# Fitting an antibody to the loop and helices of an acylphosphatase

Let us begin with a phenylalanine. It sat just after a proline in a loop of our target, acylphosphatase from Halobacillus, and was the only aromatic residue at the site. Facing it was our binder, an antibody Fv.

The target sequence: MPRKHLVFHGRVQGVGFRATAQSLAKQHSLTGWVKNKEDGTVELEAEGDDQALQSFYEEIKDGPSPFIKIETIDEQHYEDEKGHRKFKVLY

The starting design: VH: QVQLVQSGAEVKKPGASVKVSCKAFGYTGLVYSLHWVRQAPGQGLEWVGWIFYFFGLTRYAQKFQGRVTMTRDTSISTAYMELSRLRSDDTAVYYCARDRYSGGRKAASWGQGTMVTVSS VL: DIQMTQSPSSVSASVGDRVTIACQASQYVSNDINWYQQRPGKAPQLLIYKASNLVSGVPSRFSGSGSGTDFTLTINSLQPEDFATYYCQQSDPMSLTFGGGTKLEIK

Modelled complex:
Amino acid sequence: MPRKHLVFHGRVQGVGFRATAQSLAKQHSLTGWVKNKEDGTVELEAEGDDQALQSFYEEIKDGPSPFIKIETIDEQHYEDEKGHRKFKVLY
Amino acid sequence: QVQLVQSGAEVKKPGASVKVSCKAFGYTGLVYSLHWVRQAPGQGLEWVGWIFYFFGLTRYAQKFQGRVTMTRDTSISTAYMELSRLRSDDTAVYYCARDRYSGGRKAASWGQGTMVTVSS
Amino acid sequence: DIQMTQSPSSVSASVGDRVTIACQASQYVSNDINWYQQRPGKAPQLLIYKASNLVSGVPSRFSGSGSGTDFTLTINSLQPEDFATYYCQQSDPMSLTFGGGTKLEIK
Repeated sequence: MPRKHLVFHGRVQGVGFRATAQSLAKQHSLTGWVKNKEDGTVELEAEGDDQALQSFYEEIKDGPSPFIKIETIDEQHYEDEKGHRKFKVLY
Repeated sequence: QVQLVQSGAEVKKPGASVKVSCKAFGYTGLVYSLHWVRQAPGQGLEWVGWIFYFFGLTRYAQKFQGRVTMTRDTSISTAYMELSRLRSDDTAVYYCARDRYSGGRKAASWGQGTMVTVSS
Repeated sequence: DIQMTQSPSSVSASVGDRVTIACQASQYVSNDINWYQQRPGKAPQLLIYKASNLVSGVPSRFSGSGSGTDFTLTINSLQPEDFATYYCQQSDPMSLTFGGGTKLEIK
């Protein structure tokens, strides 16, 4: 199962992003995690079907909520999985 | 494919309130905005506000601030708009419209409309 | 709120004509403009988003252009089914506003 690692820059902390991302990832049947970083970014890893990953990426990239403003995304794509069983919010 | 089905027509007297419902069929996600737009007879479209369905957070057009309340019940896939202290110029068809597509907010799926008539 | 001034308020044209509808925002809106078609007695339908992108299934005779404050909707080779009222809308998520509409009547 392929895997994406994403770091989101912009107005992404304190705006419900982690909960929104978790809901969206579950809707696409993806597993992984999302967390706030101390530098003000949000870091996310998702794994699952390649088409589901791409659909999730397109939806989240364009701002899934009126409160979230994504300015840039650092994206890495991997063919190997880590075997996540849920999509978790991490601290 | 999402379908939005609204509650039936309402006749109200000035000073009353009305609550219009908008039930969604054919989807299971929570991450979207629902807009309320009205149209008085023979007039153009007027945005009333939106609710971000996942959190229930709202924005209202300045004209309606203090008179409109938008809510939702996620357990039955239904959103509501309540307009209080009705007056005759609130007579309109009220639409709900779903905004799910990226690239700016756009209302791609519309309910059938609910006629609200306010008369003495 | 951003005001959207739409012109003309109505237009009468023949089948096959080219029709252009203008929309002007009271302040800069980039390309965050949508266009809707509303047939009599029906809910509006989205035609164009982000100023120039056609919704899937919309005939290619419809096109949109513009950025900043001045936008146009063009119908090339008008068809009888294009009889409707057309609305522009700025899509700022904090405050959405519609133009006053343009009623297209076919001679």

Every structure and binding effect you will meet here was predicted by computation, and none was measured in a laboratory. Antibody residues carry HC for heavy chain or LC for light chain, and residues without a prefix belong to the target. Numbering runs sequentially along each chain.

Our phenylalanine, Phe67, and its neighbour Pro66 lay against HC Trp50 and HC Phe52, with HC Leu57 and LC Pro93 alongside. HC Val31 and HC Phe54 covered the target helix from Ala19 to Leu24, while CDR-H3 approached the acidic Glu59 and Asp62. Each variant was made from, and compared with, the best design up to that point, which I will call the working design.

## HC F55R + G103L

This pair was predicted to be very harmful. HC Phe55 had rested against Gly16 and Ala19, and HC Gly103 had grazed Asp62. The variant could not be placed reliably on the target, so we cannot tell whether the new charge or the added bulk mattered more. The starting design stayed.

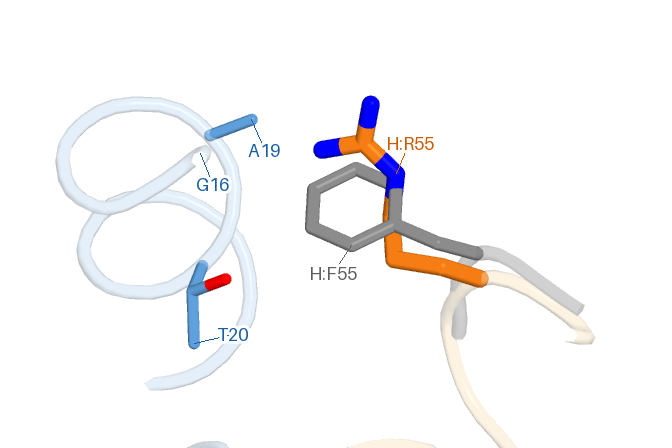
HC F55R near target Gly16, Ala19 and Thr20, with the old side chain gray, the new one orange and target residues blue. Here and below, any dashes link polar atoms that lie close in one sampled model; the text counts only contacts that most of the models share.

## HC Y101P + R105M

These CDR-H3 replacements were predicted to be very helpful, and both entered the working design. HC Tyr101 had made no lasting contact, whereas proline nestled against Glu59 and Pro64. HC position 105 had no steady partner before or after.

Nearby, HC Ser102 gained contact with Gly63 and HC Lys106 formed a salt bridge to Asp62. The HC Val31 backbone gained a hydrogen bond to Gln27, although some CDR-H1 and CDR-H2 packing was lost. Proline restricts the backbone and may have settled the loop into a better shape, but neither replacement was tested alone.

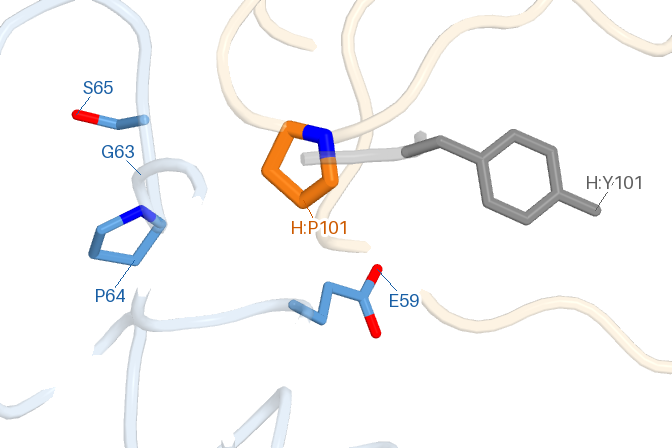
HC Y101P near target Glu59, Gly63, Pro64 and Ser65, with the old binder laid onto the new pose.

## HC F54S + L57I

The variant was predicted to be strongly harmful and was dropped. HC Phe54 had spanned Ala19, Thr20 and Ser23, and serine held none of them. Isoleucine at HC 57 still met Phe67, as leucine had. Uncovering the helix seems the likelier cost, though HC Pro101 also lost Glu59.

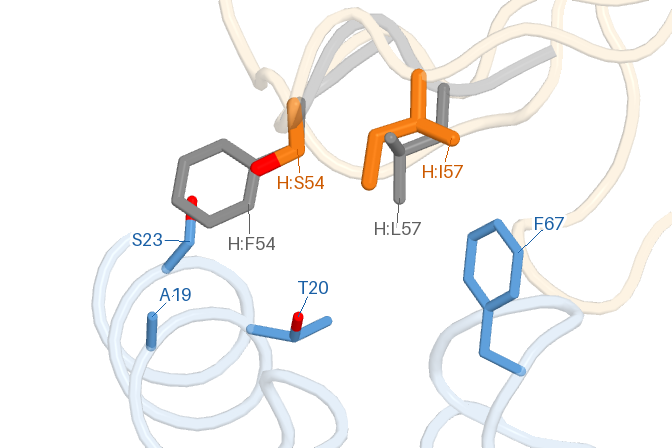
HC F54S + L57I with target Ala19, Thr20, Ser23 and Phe67.

## HC G29E + F54D + L57I + G103E

Together these were predicted to be very harmful, and no dependable complex emerged. The variant gave up the HC Phe54 ring on the helix and added acids to all the heavy-chain CDRs. Repulsion from Glu59 and Asp62 may have contributed, as may the loss of flexible glycines.

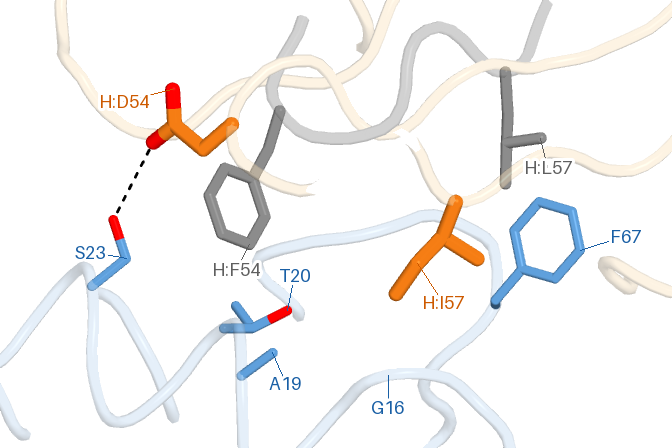
HC F54D + L57I with target Gly16, Ala19, Thr20, Ser23 and Phe67.

## HC V31L + W50M + P101V + K106Y

This combination was predicted to be severely harmful. Every original residue had had a job: HC Val31 on the helix, HC Trp50 on Pro66 and Phe67, HC Pro101 on Glu59 and Pro64, and HC Lys106 paired with Asp62. The new arrangement was uncertain, so the blame cannot be divided.

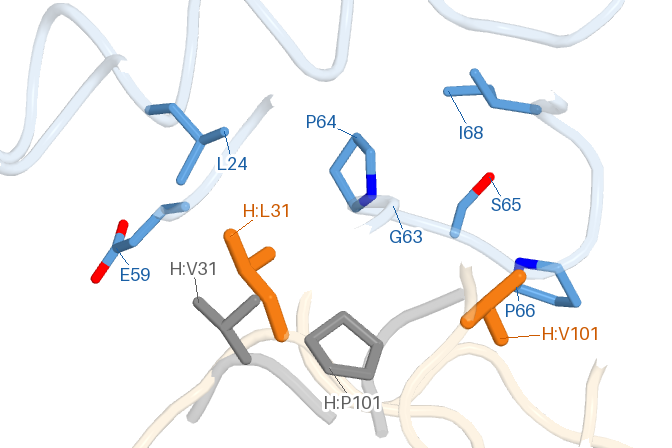
HC V31L + P101V near target Leu24, Glu59 and Pro64, with the old binder laid onto the new pose.

## HC G29Q + F55Y

The pair was predicted to be harmful and was not kept. HC Gly29 had only brushed Gln27, and glutamine hydrogen-bonded to it. Tyrosine at HC 55 preserved the contact with Gly16. But the backbones of HC Leu30 and HC Val31 lost their hydrogen bonds to Gln27. Notice the trade: a new side-chain bond may have displaced more useful backbone ones.

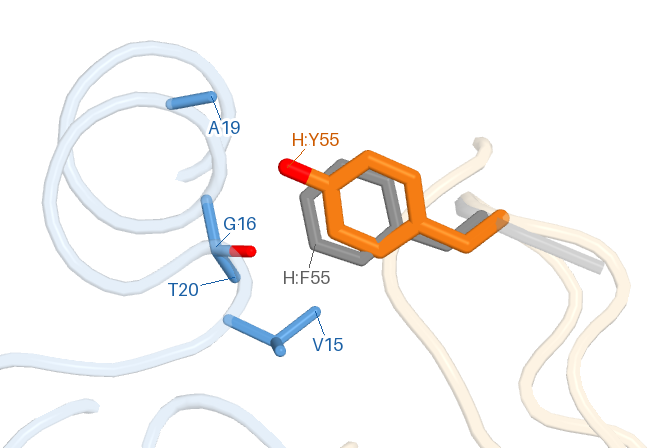
HC F55Y with target Val15, Gly16, Ala19 and Thr20.

## HC F52L + R100K

These replacements were predicted to be very harmful. HC Phe52 had lain along Ser65 and Pro66, while HC Arg100 had scarcely reached Asp62. The variant yielded no trustworthy placement. Aromatic rings stack well against proline, so I suspect the loss of that flat face.

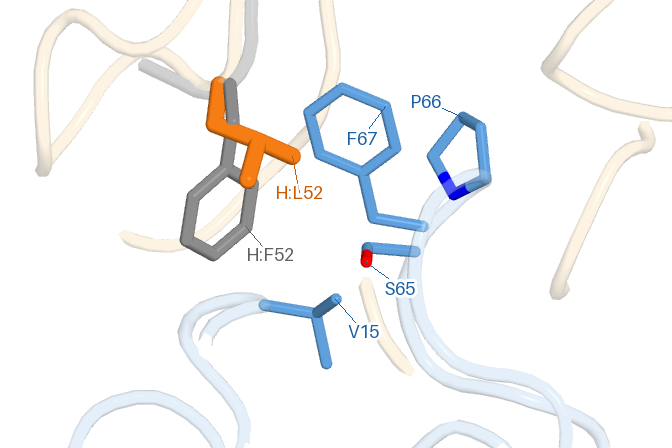
HC F52L near target Ser65, Pro66 and Phe67, with the old binder laid onto the new pose.

## HC F54I + L57F + P101L + G103I

This set was predicted to be strongly harmful. It altered the residues meeting the helix, Phe67 and Pro64 all at once, and the resulting contacts could not be read with confidence. Every incoming side chain was hydrophobic, which suggests that greasiness could not stand in for shape.

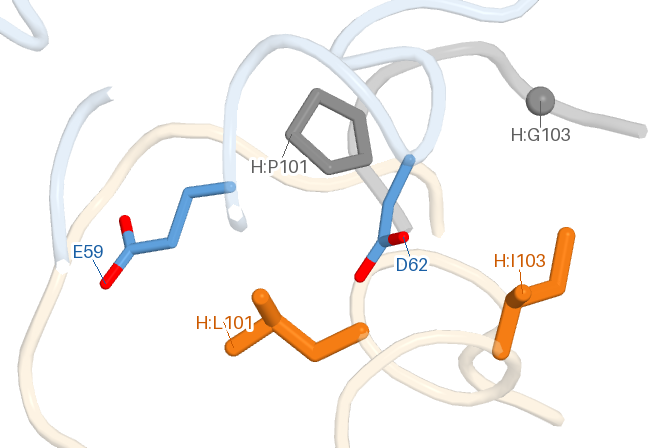
HC P101L + G103I near target Glu59 and Asp62, with the old binder laid onto the new pose.

## HC F52Y + F54M + K106R + LC P93E

The variant was predicted to be very harmful. HC Tyr52 kept the old packing and added a hydrogen bond to the Pro64 backbone, and HC Met54 covered the same helix residues as phenylalanine. However, HC Arg106 lost the Asp62 salt bridge, LC Glu93 lost proline's light touch on Pro66, and HC Trp50 left Phe67. Those losses may have outweighed the new bond.

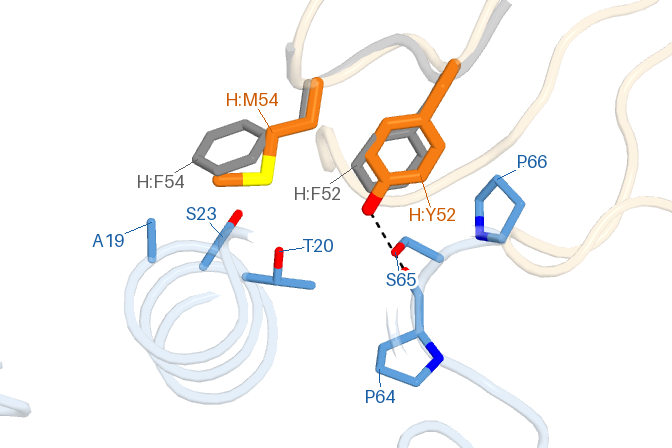
HC F52Y + F54M with target Ala19, Thr20, Ser23, Pro64, Ser65 and Pro66.

## HC R100Y + P101N

Here the change was predicted to be severely harmful. Tyrosine lost arginine's faint contact with Asp62, and asparagine merely skimmed the region where proline had fitted closely. Next door, HC Ser102 lost its hydrogen bond and packing with Asp62, as one might expect if the proline had been organizing the loop.

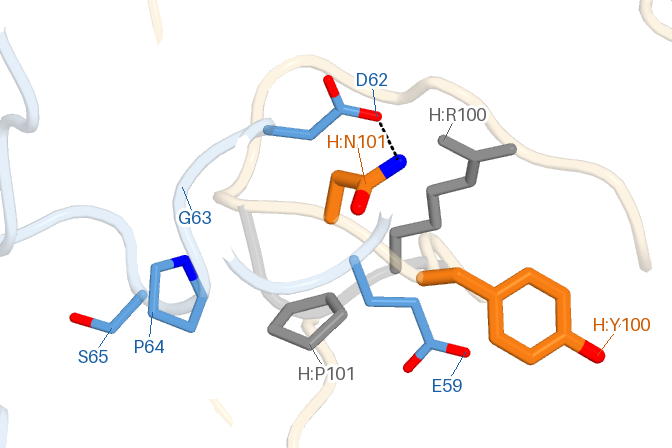
HC R100Y + P101N with target Glu59, Asp62, Gly63, Pro64 and Ser65.

## HC G29S + F54L + K106G + A107M

These were predicted to be very harmful. HC Ser29 bonded to Gln27, and again the CDR-H1 backbone bonds to that residue disappeared. HC Leu54 retained only Ser23 of the helix patch, glycine removed the salt bridge to Asp62, and HC position 107 remained without a partner. New packing elsewhere apparently did not compensate.

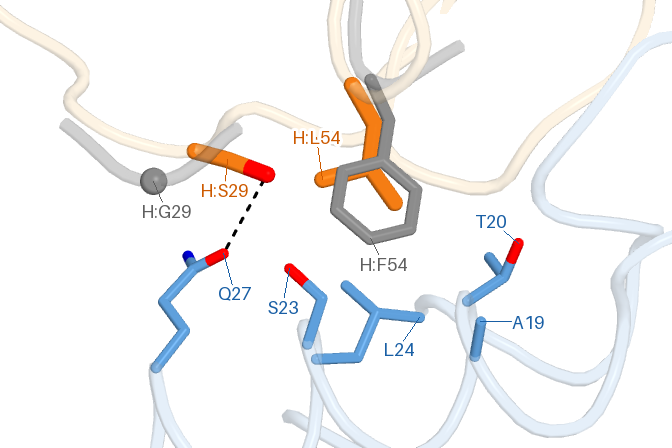
HC G29S + F54L with target Ala19, Thr20, Ser23, Leu24 and Gln27.

## HC F54I + S102T

This pair was predicted to be strongly harmful. Isoleucine only grazed the helix that phenylalanine had covered. HC Ser102 had hydrogen-bonded to Asp62 and, backbone to backbone, to Gly63; threonine kept just the packing against Gly63. Both newcomers branch close to the backbone, which may have suited these positions poorly.

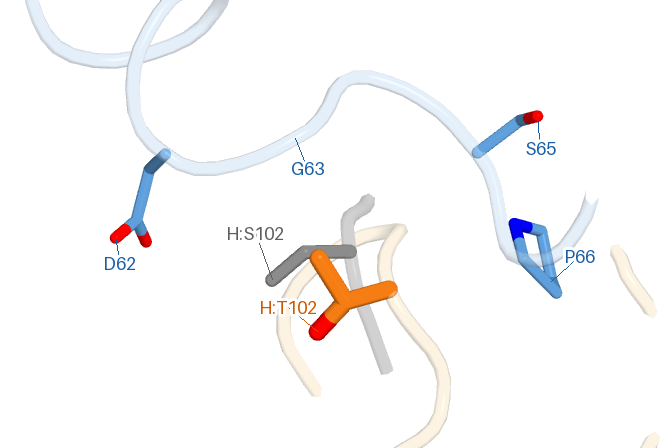
HC S102T with target Asp62, Gly63, Ser65 and Pro66.

## HC L57D + R100K + K106G + LC S91G

The combination was predicted to be very harmful, and its position on the target was unresolved. HC Arg100 and LC Ser91 had offered little or no contact. The likelier costs were putting a charge where HC Leu57 had met Phe67 and removing the lysine that paired with Asp62.

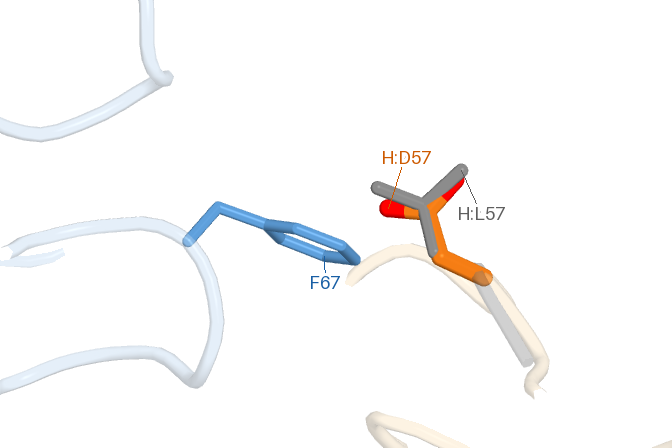
HC L57D beside target Phe67.

## HC F54L + L57E + P101S + LC S95I

This variant was predicted to be harmful. HC Leu54 kept Thr20 and Ser23 but lost Ala19, and HC Glu57 still lay against Phe67. HC Ser101 made only glancing contacts in place of proline's packing, and HC Ser102 again lost its bond to Asp62. LC position 95 stayed unengaged. The contacts do not explain why this cost less than other variants lacking HC Phe54.

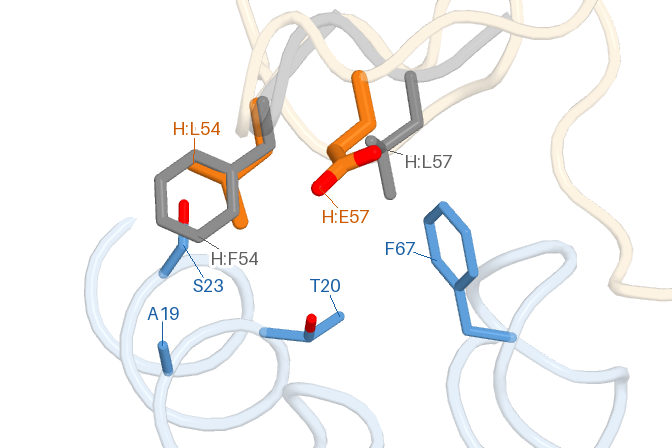
HC F54L + L57E with target Ala19, Thr20, Ser23 and Phe67.

## HC G29E + R100Y

The two replacements were predicted to be severely harmful. The original residues had only brushed Gln27 and Asp62, respectively, and the variant gave no reliable complex. Such light contacts hardly explain the result, though a shift toward negative charge near an acidic patch could have mattered.

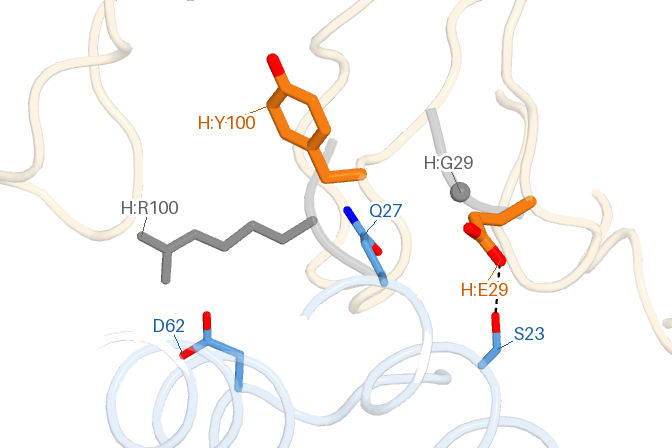
HC G29E + R100Y with target Ser23, Gln27 and Asp62.

## HC S33T + R100K + LC S30D + D32K

This set was predicted to be helpful, and all four replacements joined the working design. HC Thr33 grazed Pro66 and HC Lys100 grazed Asp62, just as their predecessors had. Neither light-chain position held the target before or after.

The visible gain was that LC Pro93 settled against Pro66, so the benefit may have been indirect, and no single replacement can claim it. Recall that HC R100K had appeared in two rejected variants; its companions there now looked the likelier culprits.

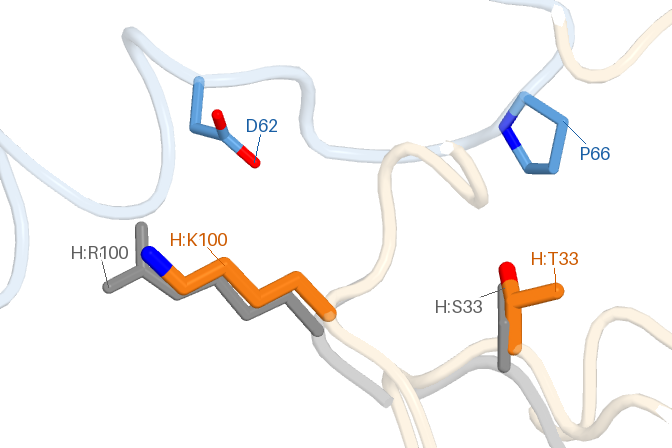
HC S33T + R100K with target Asp62 and Pro66.

## HC F54E + LC P93R

Against the updated working design, this pair was predicted to be very harmful. Glutamate exchanged the ring's helix packing for hydrogen bonds to Thr20 and Ser23. LC Arg93 lost proline's contact with Pro66, and LC Met94 lost Pro66 too. Polar bonds apparently could not repay the lost nonpolar contact.

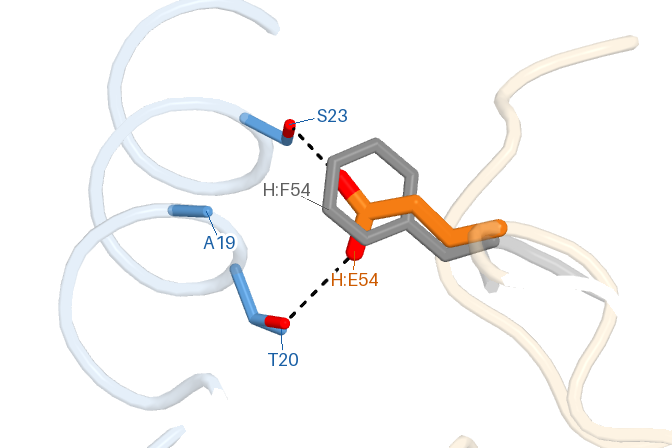
HC F54E with target Ala19, Thr20 and Ser23.

## HC G29Q + F52N

The variant was predicted to be strongly harmful and was set aside. Unlike glycine, HC Gln29 hydrogen-bonded to Gln27 and Glu59, but the HC Leu30 backbone bond to Gln27 vanished and HC Pro101 left Glu59. HC Asn52 scarcely reached Ser65 and Pro66, where the ring had lain. Either change could have contributed.

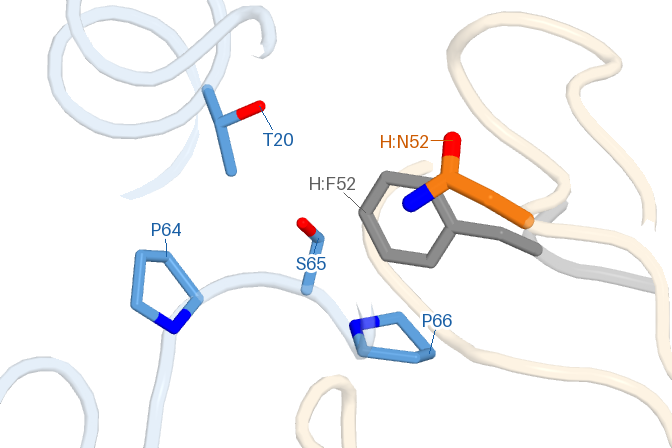
HC F52N with target Thr20, Pro64, Ser65 and Pro66.

## What this target wanted from a binder

The best design carried HC S33T + R100K + Y101P + R105M and LC S30D + D32K. It was predicted to be far better than the start, with a confidently modelled interface.

Its sequence: VH: QVQLVQSGAEVKKPGASVKVSCKAFGYTGLVYTLHWVRQAPGQGLEWVGWIFYFFGLTRYAQKFQGRVTMTRDTSISTAYMELSRLRSDDTAVYYCARDKPSGGMKAASWGQGTMVTVSS VL: DIQMTQSPSSVSASVGDRVTIACQASQYVDNKINWYQQRPGKAPQLLIYKASNLVSGVPSRFSGSGSGTDFTLTINSLQPEDFATYYCQQSDPMSLTFGGGTKLEIK

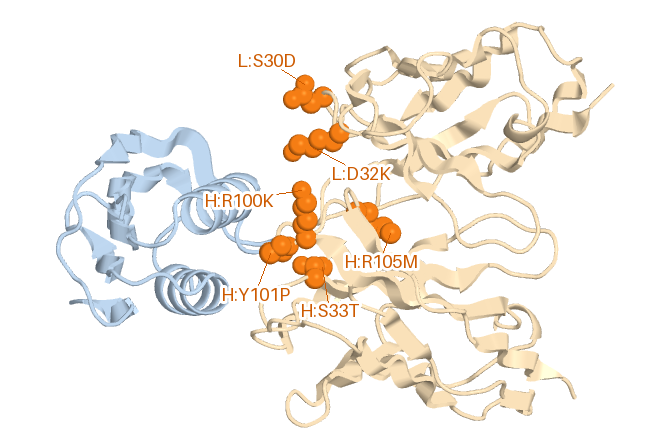
The whole final complex, with the target pale blue, the binder pale orange and side chains that differ from the start as orange spheres.

What should you take away? Replacements always came in groups, so each lesson about a single position is an inference.

First, the predictions favored aromatic and nonpolar cover. The Ser65 to Phe67 loop was enclosed by HC Trp50, HC Phe52 and HC Leu57, helped by LC Pro93 and LC Met94. The helix took HC Val31 and HC Phe54, with HC Phe55 nearby on Gly16. Every variant that replaced HC Phe54 fared worse, whether the newcomer was polar, acidic or hydrophobic.

Second, they favored a precisely shaped CDR-H3 along Glu59 to Pro64: proline at HC 101, a small hydrogen-bonding serine at HC 102, and lysine at HC 106 to pair with Asp62.

Third, they favored meeting Gln27 with the HC Leu30 backbone and keeping glycine at HC 29.

The predictions went against variants that removed the central rings, added acids to the heavy-chain loops or gave up the Asp62 salt bridge. They also went against those that gained a side-chain hydrogen bond at the expense of existing packing or backbone bonds.